The target was coiled-coil domain-containing protein 94 from Nosema.

Target sequence: MQSKGRKKSSYAPHSVRFATPFTIKCTKCGEYIVKNKRHNALKEVAVGEAFHDVQSFRFYIKCVNCKITMSIKTKPEWGEYVTEIGCVRVDKAQSEILESKESARDSLIEYEKELEALKKDVYSIMDSENYL

Starting binder sequence: SEEERKKRLEEIRKYGENFLKYFLNMLDNIDLPDEDMEEEKKKFKKAFKKAYEEGLKTGDPEKMFKEFNKLFDKMEDFLSDDDDDDS

Computed backbone of the complex, before any changes:
Amino acid sequence: MQSKGRKKSSYAPHSVRFATPFTIKCTKCGEYIVKNKRHNALKEVAVGEAFHDVQSFRFYIKCVNCKITMSIKTKPEWGEYVTEIGCVRVDKAQSEILESKESARDSLIEYEKELEALKKDVYSIMDSENYL
Amino acid sequence: SEEERKKRLEEIRKYGENFLKYFLNMLDNIDLPDEDMEEEKKKFKKAFKKAYEEGLKTGDPEKMFKEFNKLFDKMEDFLSDDDDDDS
């Protein structure tokens, strides 16, 4: 029986907030998009790619550097995502290095913010004592 | 035969595991606009797992695929329903 209120045509391409399932590299400019970073993506049905009536989907994201369109497609028969256009999957060892660098950068940024706040407090005390 | 039953159970385990992985990944990789919907995600994850377990119990891969598809249709409606008005 056909689904009434969600015919596939009624699910025209729409925007979702998509976490990349693995690290990819833009084939035009070499920019990396690290695993699990969230992007606005256009989601559509990958017509003709269903497996046992479970739909396959395609996600389009733009390279943050050169703006080319990249695509990632789902494979229901394998339970995996694959790259399609404009990007290639970065191997697991390289991806873990990039993920670690991204996590370390985020932690350092938070630490620097806390340090700057502490510095302001100290300078405020020193100013009230004998600045001039 | 016993050989045919074993082949059906291997098919259920192989494709059922792949579909379960597929559905759970979809729920994890698409953010919803409302964080209260995390309980609904948990309900879908539980329902998909239950459908796989029933497939193993019954040994009927076609029944399992039909249950997956019904759950997938509901999940797709859930993930897409936030903008249903052209008004």

Every structure and binding call here came from prediction, and none was measured.

## Mutant 1

Per the model, Phe19→Thr + Asp77→Phe probably impaired recognition of the target severely. In the starting design, Phe19 on the binder's first helix had packed against target Phe51, His52, Val54 and Pro76, while binder Asp77, on the third helix, only grazed target Arg6. The mutant could not be placed reliably. Threonine was probably too small to cover that largely nonpolar patch, although the two edits could not be judged separately.

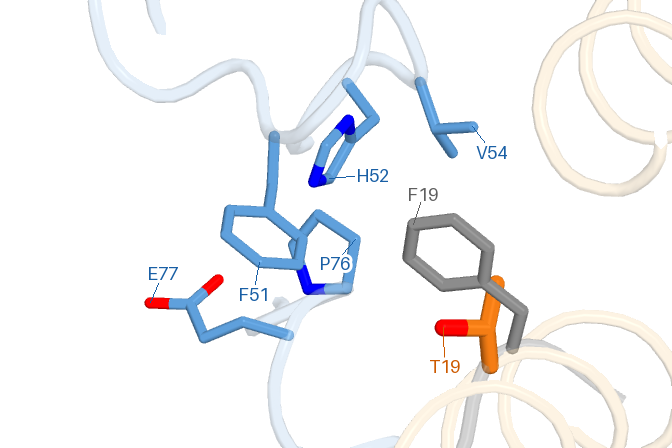
Phe19→Thr laid onto the earlier pose near target Phe51, His52, Val54 and Pro76, with the old side chain gray, the new one orange and target residues blue. The close-ups each come from a single predicted structure, whose polar contacts are dashed; some don't hold up in repeat predictions, and the text doesn't count them.

## Mutant 2

In simulations of the complex, Tyr15→Phe + Lys21→Arg was predicted to bind less favorably than the working design, still the starting sequence. Phenylalanine kept the tyrosine's packing on target Phe51. Arginine replaced the lysine's packing on target Gly79 with hydrogen bonds to the backbone of Trp78 and Gly79. Farther away, binder Ile30 lost target Val16 and Lys43, and binder Asp73 lost its salt bridge to target Arg6. Those losses may have outweighed the new bonds.

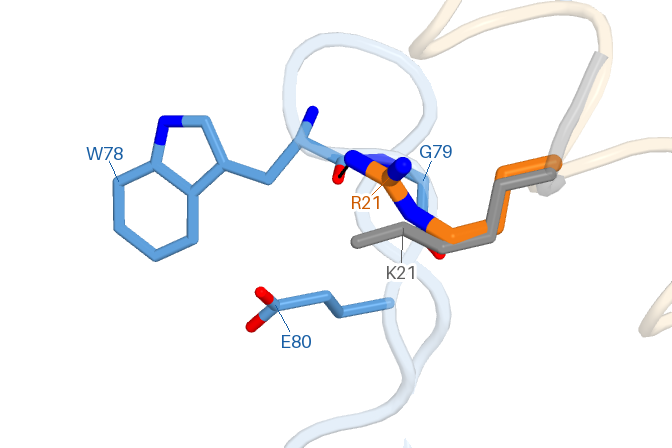
Lys21→Arg beside target Trp78, Gly79 and Glu80.

## Mutant 3

Tyr15→Gln + Ile30→His seemed to hurt predicted binding badly. Binder Tyr15 had rested on target Phe51, and Ile30, in the loop after the first helix, on target Val16, Lys43 and Phe59. No dependable pose emerged. Both edits put more polar groups where nonpolar surfaces had met, so either could have been responsible.

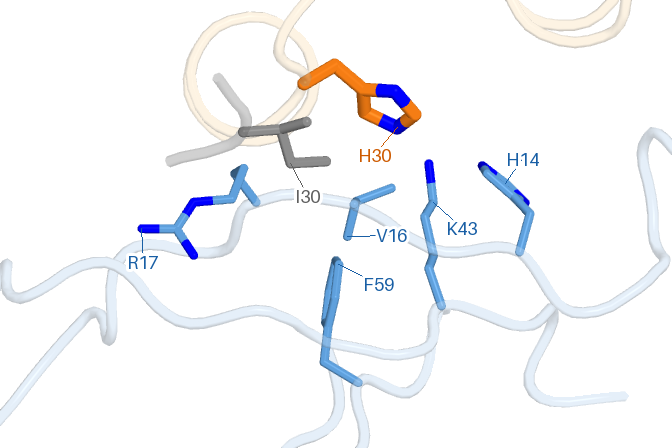
Ile30→His among target His14, Val16, Arg17, Lys43 and Phe59.

## Mutant 4

Between the working design and Tyr15→Asp, the better predicted binder was the working design, by a wide margin. This edit alone left the model unable to settle on a complex. Target Phe51 had been the tyrosine's only steady partner, but a short, charged aspartate presumably could not replace an aromatic ring against it.

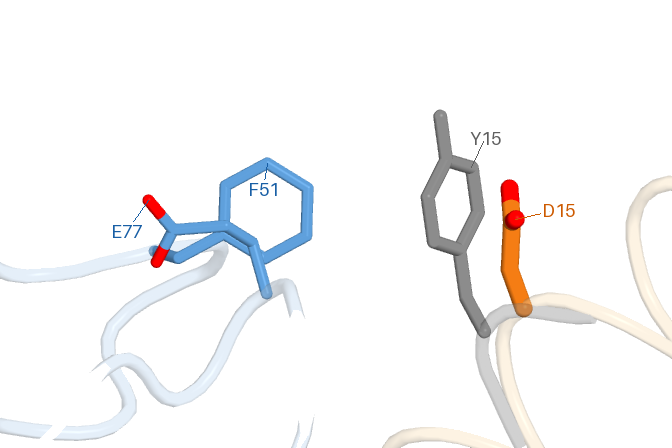
Tyr15→Asp laid onto the earlier pose near target Phe51 and Glu77.

## Mutant 5

For Tyr22→Trp, the predicted call was sharply reduced binding. Tyr22, on the binder's first helix, had packed on target Val54, Thr74, Lys75 and Pro76 and hydrogen-bonded to Thr74 and the Gln55 backbone. The mutant had no trustworthy pose. Tryptophan is bulkier and lacks the hydroxyl, so it probably suited neither the space nor the polar partners.

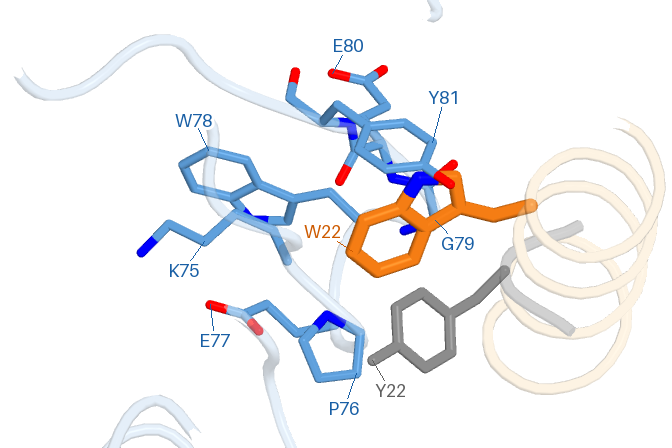
Tyr22→Trp laid onto the earlier pose beside the target stretch from Lys75 to Tyr81.

## Mutant 6

According to the model, Asn29→His probably did great damage to recognition. At the end of the binder's first helix, Asn29 had packed on target Phe18 and Tyr81, hydrogen-bonded to Tyr81 and made a backbone-to-backbone bond with target Ala19. With histidine, the binder's placement became uncertain. The larger ring may have displaced the backbone from its pairing with the target strand.

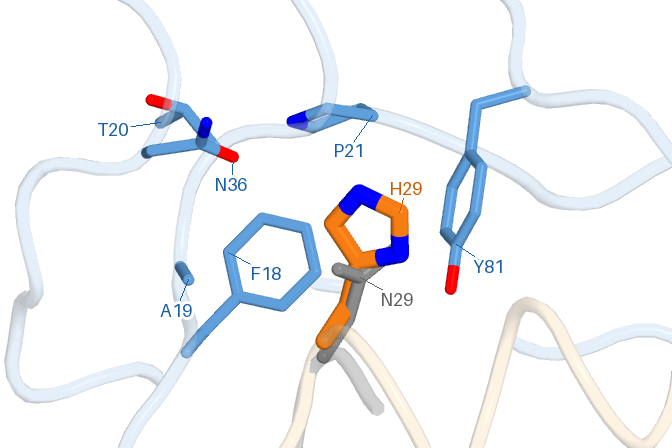
Asn29→His near target Phe18, Ala19, Pro21 and Tyr81.

## Mutant 7

In simulation, Phe19→Gln had far less favorable predicted binding than the working design. No convincing complex replaced the one in which the ring lay against target Phe51, His52, Val54 and Pro76. Made alone, this edit showed the position's sensitivity more clearly than mutant 1 had. A flexible, polar side chain seemed a poor substitute for phenylalanine's flat, nonpolar face.

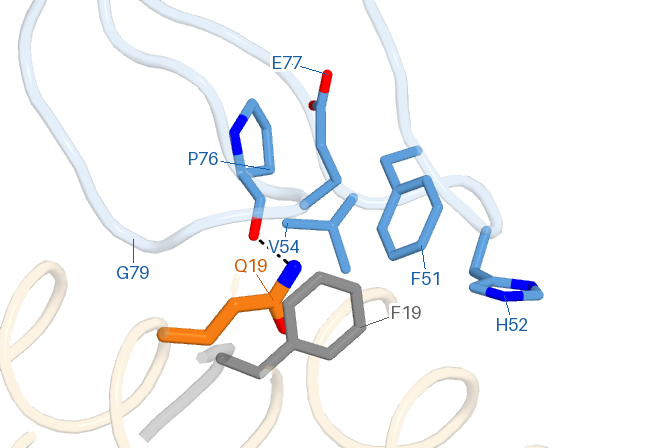
Phe19→Gln near target Phe51, His52, Val54 and Pro76.

## Mutant 8

Phe72→Tyr appeared to hurt binding in the prediction. On the binder's third helix, Phe72 had packed against target Val54, Gln55 and Phe57. Tyrosine kept Phe57, picked up target Tyr11 and hydrogen-bonded to target Lys43, but gave up Val54 and Gln55. Accommodating the hydroxyl apparently drew the ring away from packing worth more than the new bond.

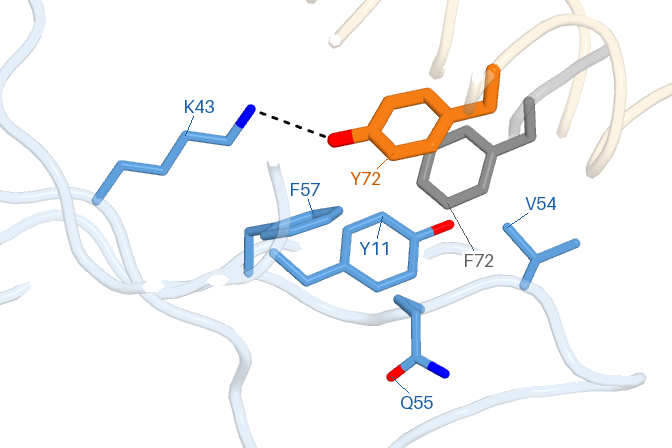
Phe72→Tyr among target Tyr11, Lys43, Val54, Gln55 and Phe57.

## Mutant 9

Of the working design and Leu24→Phe + Glu76→Asp, the mutant was the better predicted binder. Binder position 24, on the first helix, made no lasting target contact either way. On the third helix, the shorter aspartate exchanged glutamate's packing on target Tyr11 and Phe57 for a salt bridge with target Lys43. Binder Lys21 also gained a salt bridge to target Glu80, and binder Asn25 packed on target Tyr81, while the bridge from binder Asp73 to target Arg6 disappeared.

The new charge pairs may have helped, but so might an indirect effect of Phe24. Both edits entered the working design.

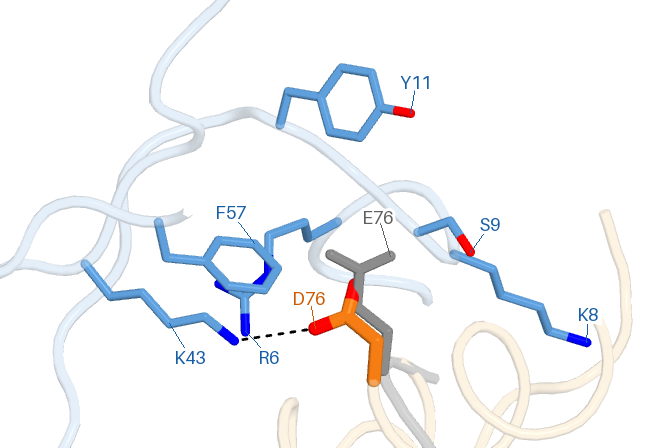
Glu76→Asp near target Arg6, Tyr11, Lys43 and Phe57.

## Mutant 10

Ile30→Ser + Ser87→Trp drew a prediction of greatly reduced binding. Binder Ile30 had packed on target Val16 and Phe59, whereas serine only brushed target Arg17. The binder's terminal residue, previously without a steady partner, merely grazed target Ser15 and Asn40 as tryptophan. The pose shifted, binder Asn29 lost target Phe18, and binder Asp31 lost its packing and backbone bond with Arg17. Isoleucine may have anchored this loop, though a contribution from tryptophan could not be excluded.

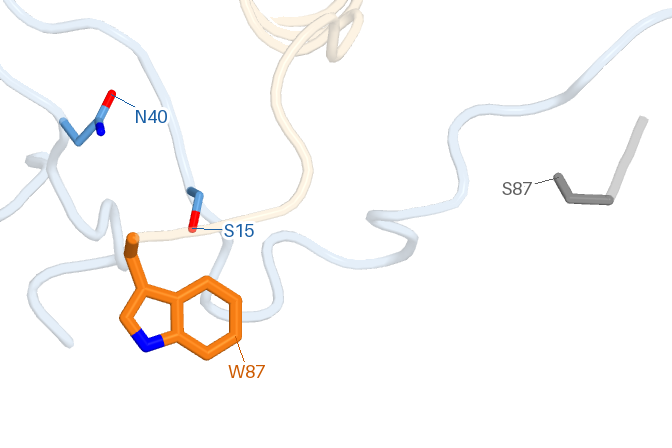
Ser87→Trp near target Ser15 and Asn40, with the old binder laid onto the new pose.

## Mutant 11

Per the model, Leu56→Ile + Asp76→Met probably enhanced recognition. Position 56, on the binder's second helix, had no steady target partner before or after. Methionine gave up the salt bridge to target Lys43 and restored packing on target Tyr11 and Phe57. New hydrogen bonds joined binder Asn25 to the target Gly79 backbone, binder Asp73 to target Tyr11, and binder Asp77 to target Ser10.

Methionine plausibly suited the two aromatic rings, reaching them as glutamate had but without a charge. Its share could not be separated from that of Ile56, and both edits were carried forward.

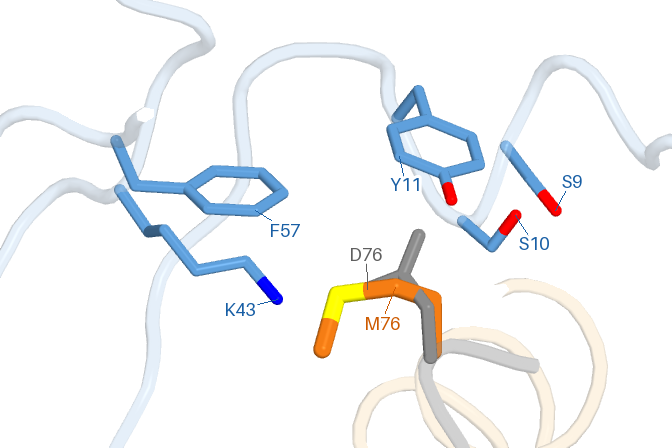
Asp76→Met near target Ser10, Tyr11, Lys43 and Phe57.

## Mutant 12

The Tyr15→Asp + Ile56→Leu mutant was computed to bind much less favorably than the working design. It removed the binder's ring from target Phe51 and reversed an edit away from the interface, and no reliable pose resulted. Since aspartate at position 15 had done the same alone in mutant 4, it was the likely cause, and little could be learned about position 56.

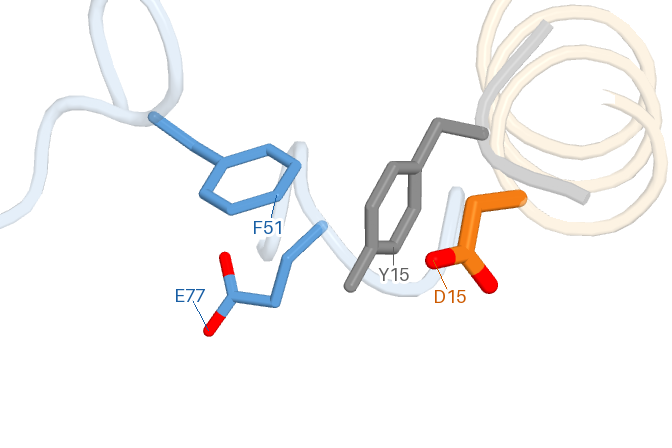
Tyr15→Asp overlaid on the earlier pose beside target Phe51 and Glu77.

## Mutant 13

Asn69→Lys seemed to help predicted binding. On the binder's third helix, asparagine had simply packed on target Asp53. Lysine kept that contact and added hydrogen bonds to the Asp53 backbone and to target Gln55. Although the charges were complementary, no salt bridge appeared, so better hydrogen bonding to this target loop was the more likely explanation. The mutant became the working design.

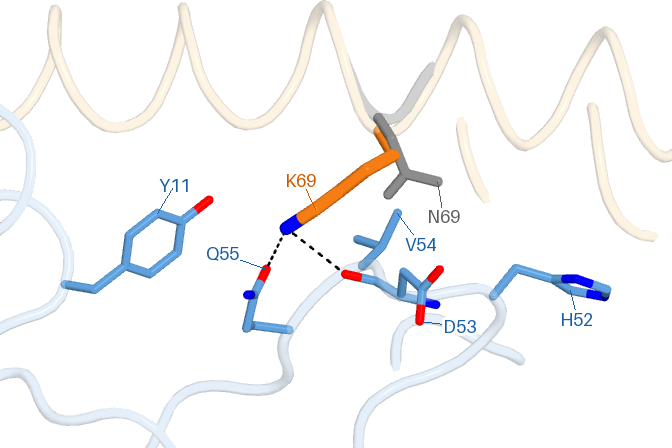
Asn69→Lys beside target His52, Asp53, Val54 and Gln55.

## Mutant 14

Between the working design and Arg13→Glu + Pro33→Lys, neither was clearly the better predicted binder. Binder position 13, on the first helix, and position 33, in the following loop, lacked steady target contacts in both versions. That probably explained why a charge reversal and the loss of a proline were tolerated together. The edits were not kept.

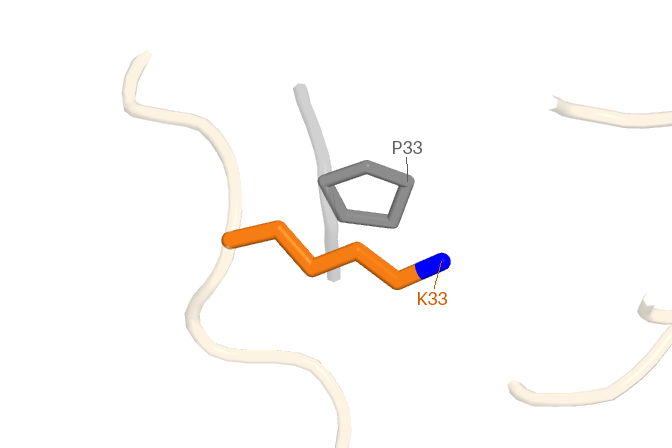
Pro33→Lys, with no target residue close enough to be drawn.

## Mutant 15

For Gly59→Ala + Lys69→Ser, the predicted call was essentially unchanged binding, and the working design stood. Binder position 59, in a loop, engaged the target in neither form. Serine lost lysine's hydrogen bond to target Gln55 but retained the packing and backbone bond with target Asp53. Unless alanine had masked a loss, that shared bond, which asparagine lacked, seemed to matter more than lysine's length or charge.

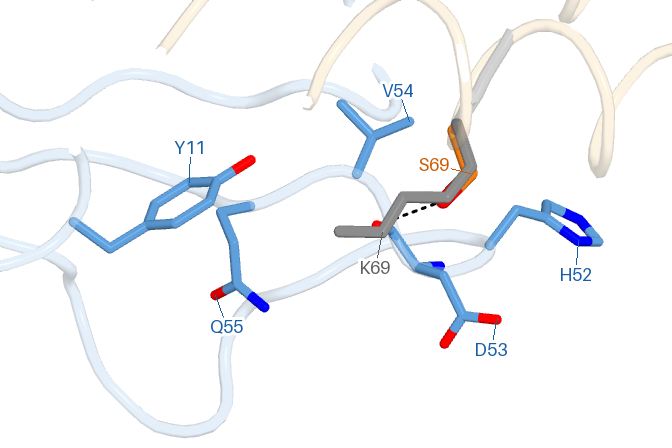
Lys69→Ser beside target His52, Asp53, Val54 and Gln55.

## Mutant 16

The model suggested that Asn18→Ala + Asp83→Glu left recognition about intact. On the binder's first helix, alanine still touched target Trp78 but lost asparagine's packing and backbone hydrogen bond with target Glu77. Binder Tyr22 also lost target Lys75. In the binder's tail, position 83 traded a glancing contact with target Arg6 for one with Lys8. The lost contacts appeared dispensable, but neither edit was adopted.

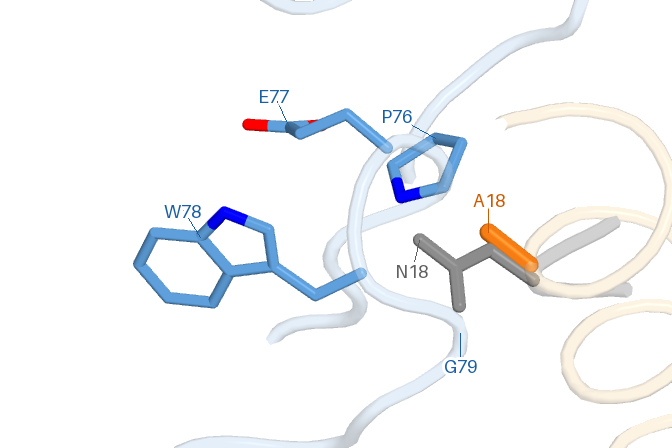
Asn18→Ala beside target Pro76, Glu77, Trp78 and Gly79.

## Mutant 17

In the modelled complex, Phe19→Trp + Phe72→Trp was expected to bind far less favorably than the working design. Binder Trp19 kept target Phe51, Val54 and Pro76 but lost His52. Binder Trp72 kept target Val54 and Phe57 but lost Tyr11 and Gln55. Binder Tyr15 also left target Phe51, and binder Asn18 left target Glu77. New contacts from binder Tyr22 to target Gly79 and binder Asn29 to the target Ala19 backbone did not compensate. One or both enlarged rings probably pushed neighboring residues out of place.

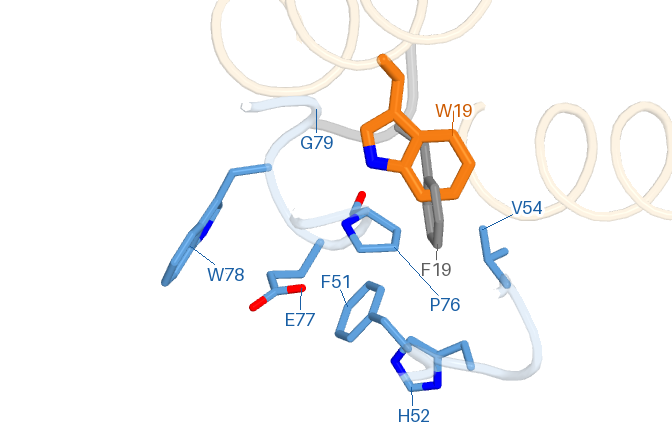
Phe19→Trp among target Phe51, His52, Val54 and Pro76.

## Mutant 18

Asn18→Ala + Asp31→Ser seemed to matter little for predicted binding and was not retained. Binder Ala18 again kept target Trp78 and lost Glu77. In the binder's loop, serine preserved aspartate's backbone bond with target Arg17 and its packing on target Arg17 and Arg38, while a hydrogen bond replaced the salt bridge to Arg38. Backbone pairing and a polar partner apparently sufficed without the negative charge.

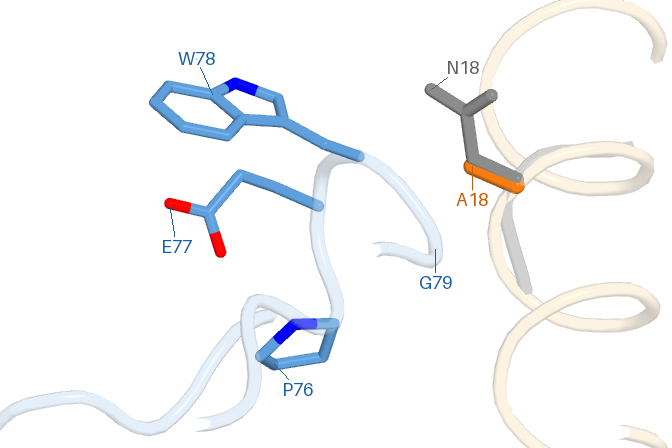
Asn18→Ala near target Glu77, Trp78 and Gly79.

## The final design and what the target favored

The best design overall was mutant 13, carrying Leu24→Phe + Leu56→Ile + Asn69→Lys + Glu76→Met. It had a confidently modelled interface and was predicted to bind far better than the start.

Final binder sequence: SEEERKKRLEEIRKYGENFLKYFFNMLDNIDLPDEDMEEEKKKFKKAFKKAYEEGIKTGDPEKMFKEFKKLFDKMMDFLSDDDDDDS

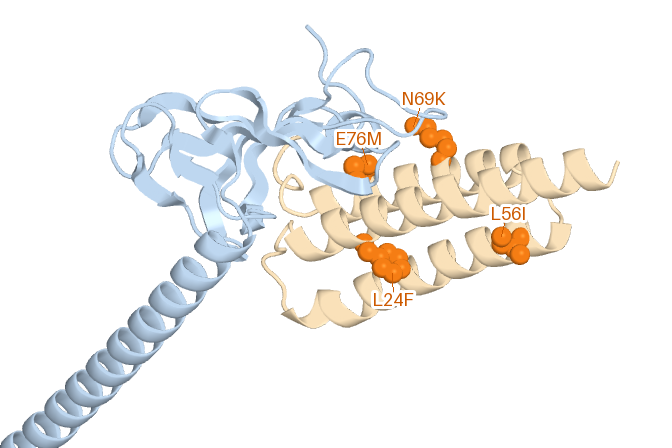
The whole final complex, with the target pale blue, the binder pale orange and side chains that differ from the start shown as orange spheres.

The predictions favored a closely fitted aromatic core. On the binder's first helix, that meant Tyr15 against target Phe51, Phe19 against target Phe51, His52, Val54 and Pro76, and Tyr22 combining packing with hydrogen bonds to target Thr74 and Gln55. On the third helix, Phe72 covered target Tyr11, Val54, Gln55 and Phe57. Beside the target's strands, they favored compact, polar Asn29 against target Ala19 and Tyr81, followed by nonpolar Ile30 against target Val16 and Phe59.

Around that core, the predictions favored a donor to the target Asp53 backbone at binder position 69, either lysine or apparently serine. Methionine at binder position 76 looked well suited to target Tyr11 and Phe57, though it was never tested alone, nor were Phe24 and Ile56. Binder positions 13, 18, 31, 33, 59 and 83 tolerated the paired edits tried.

The clearest things to avoid, by prediction, were aspartate at binder position 15, glutamine at 19, tryptophan at 22, histidine at 29 and, less severely, tyrosine at 72. Paired edits also argued against polar residues at 30 and against enlarging both 19 and 72 to tryptophan.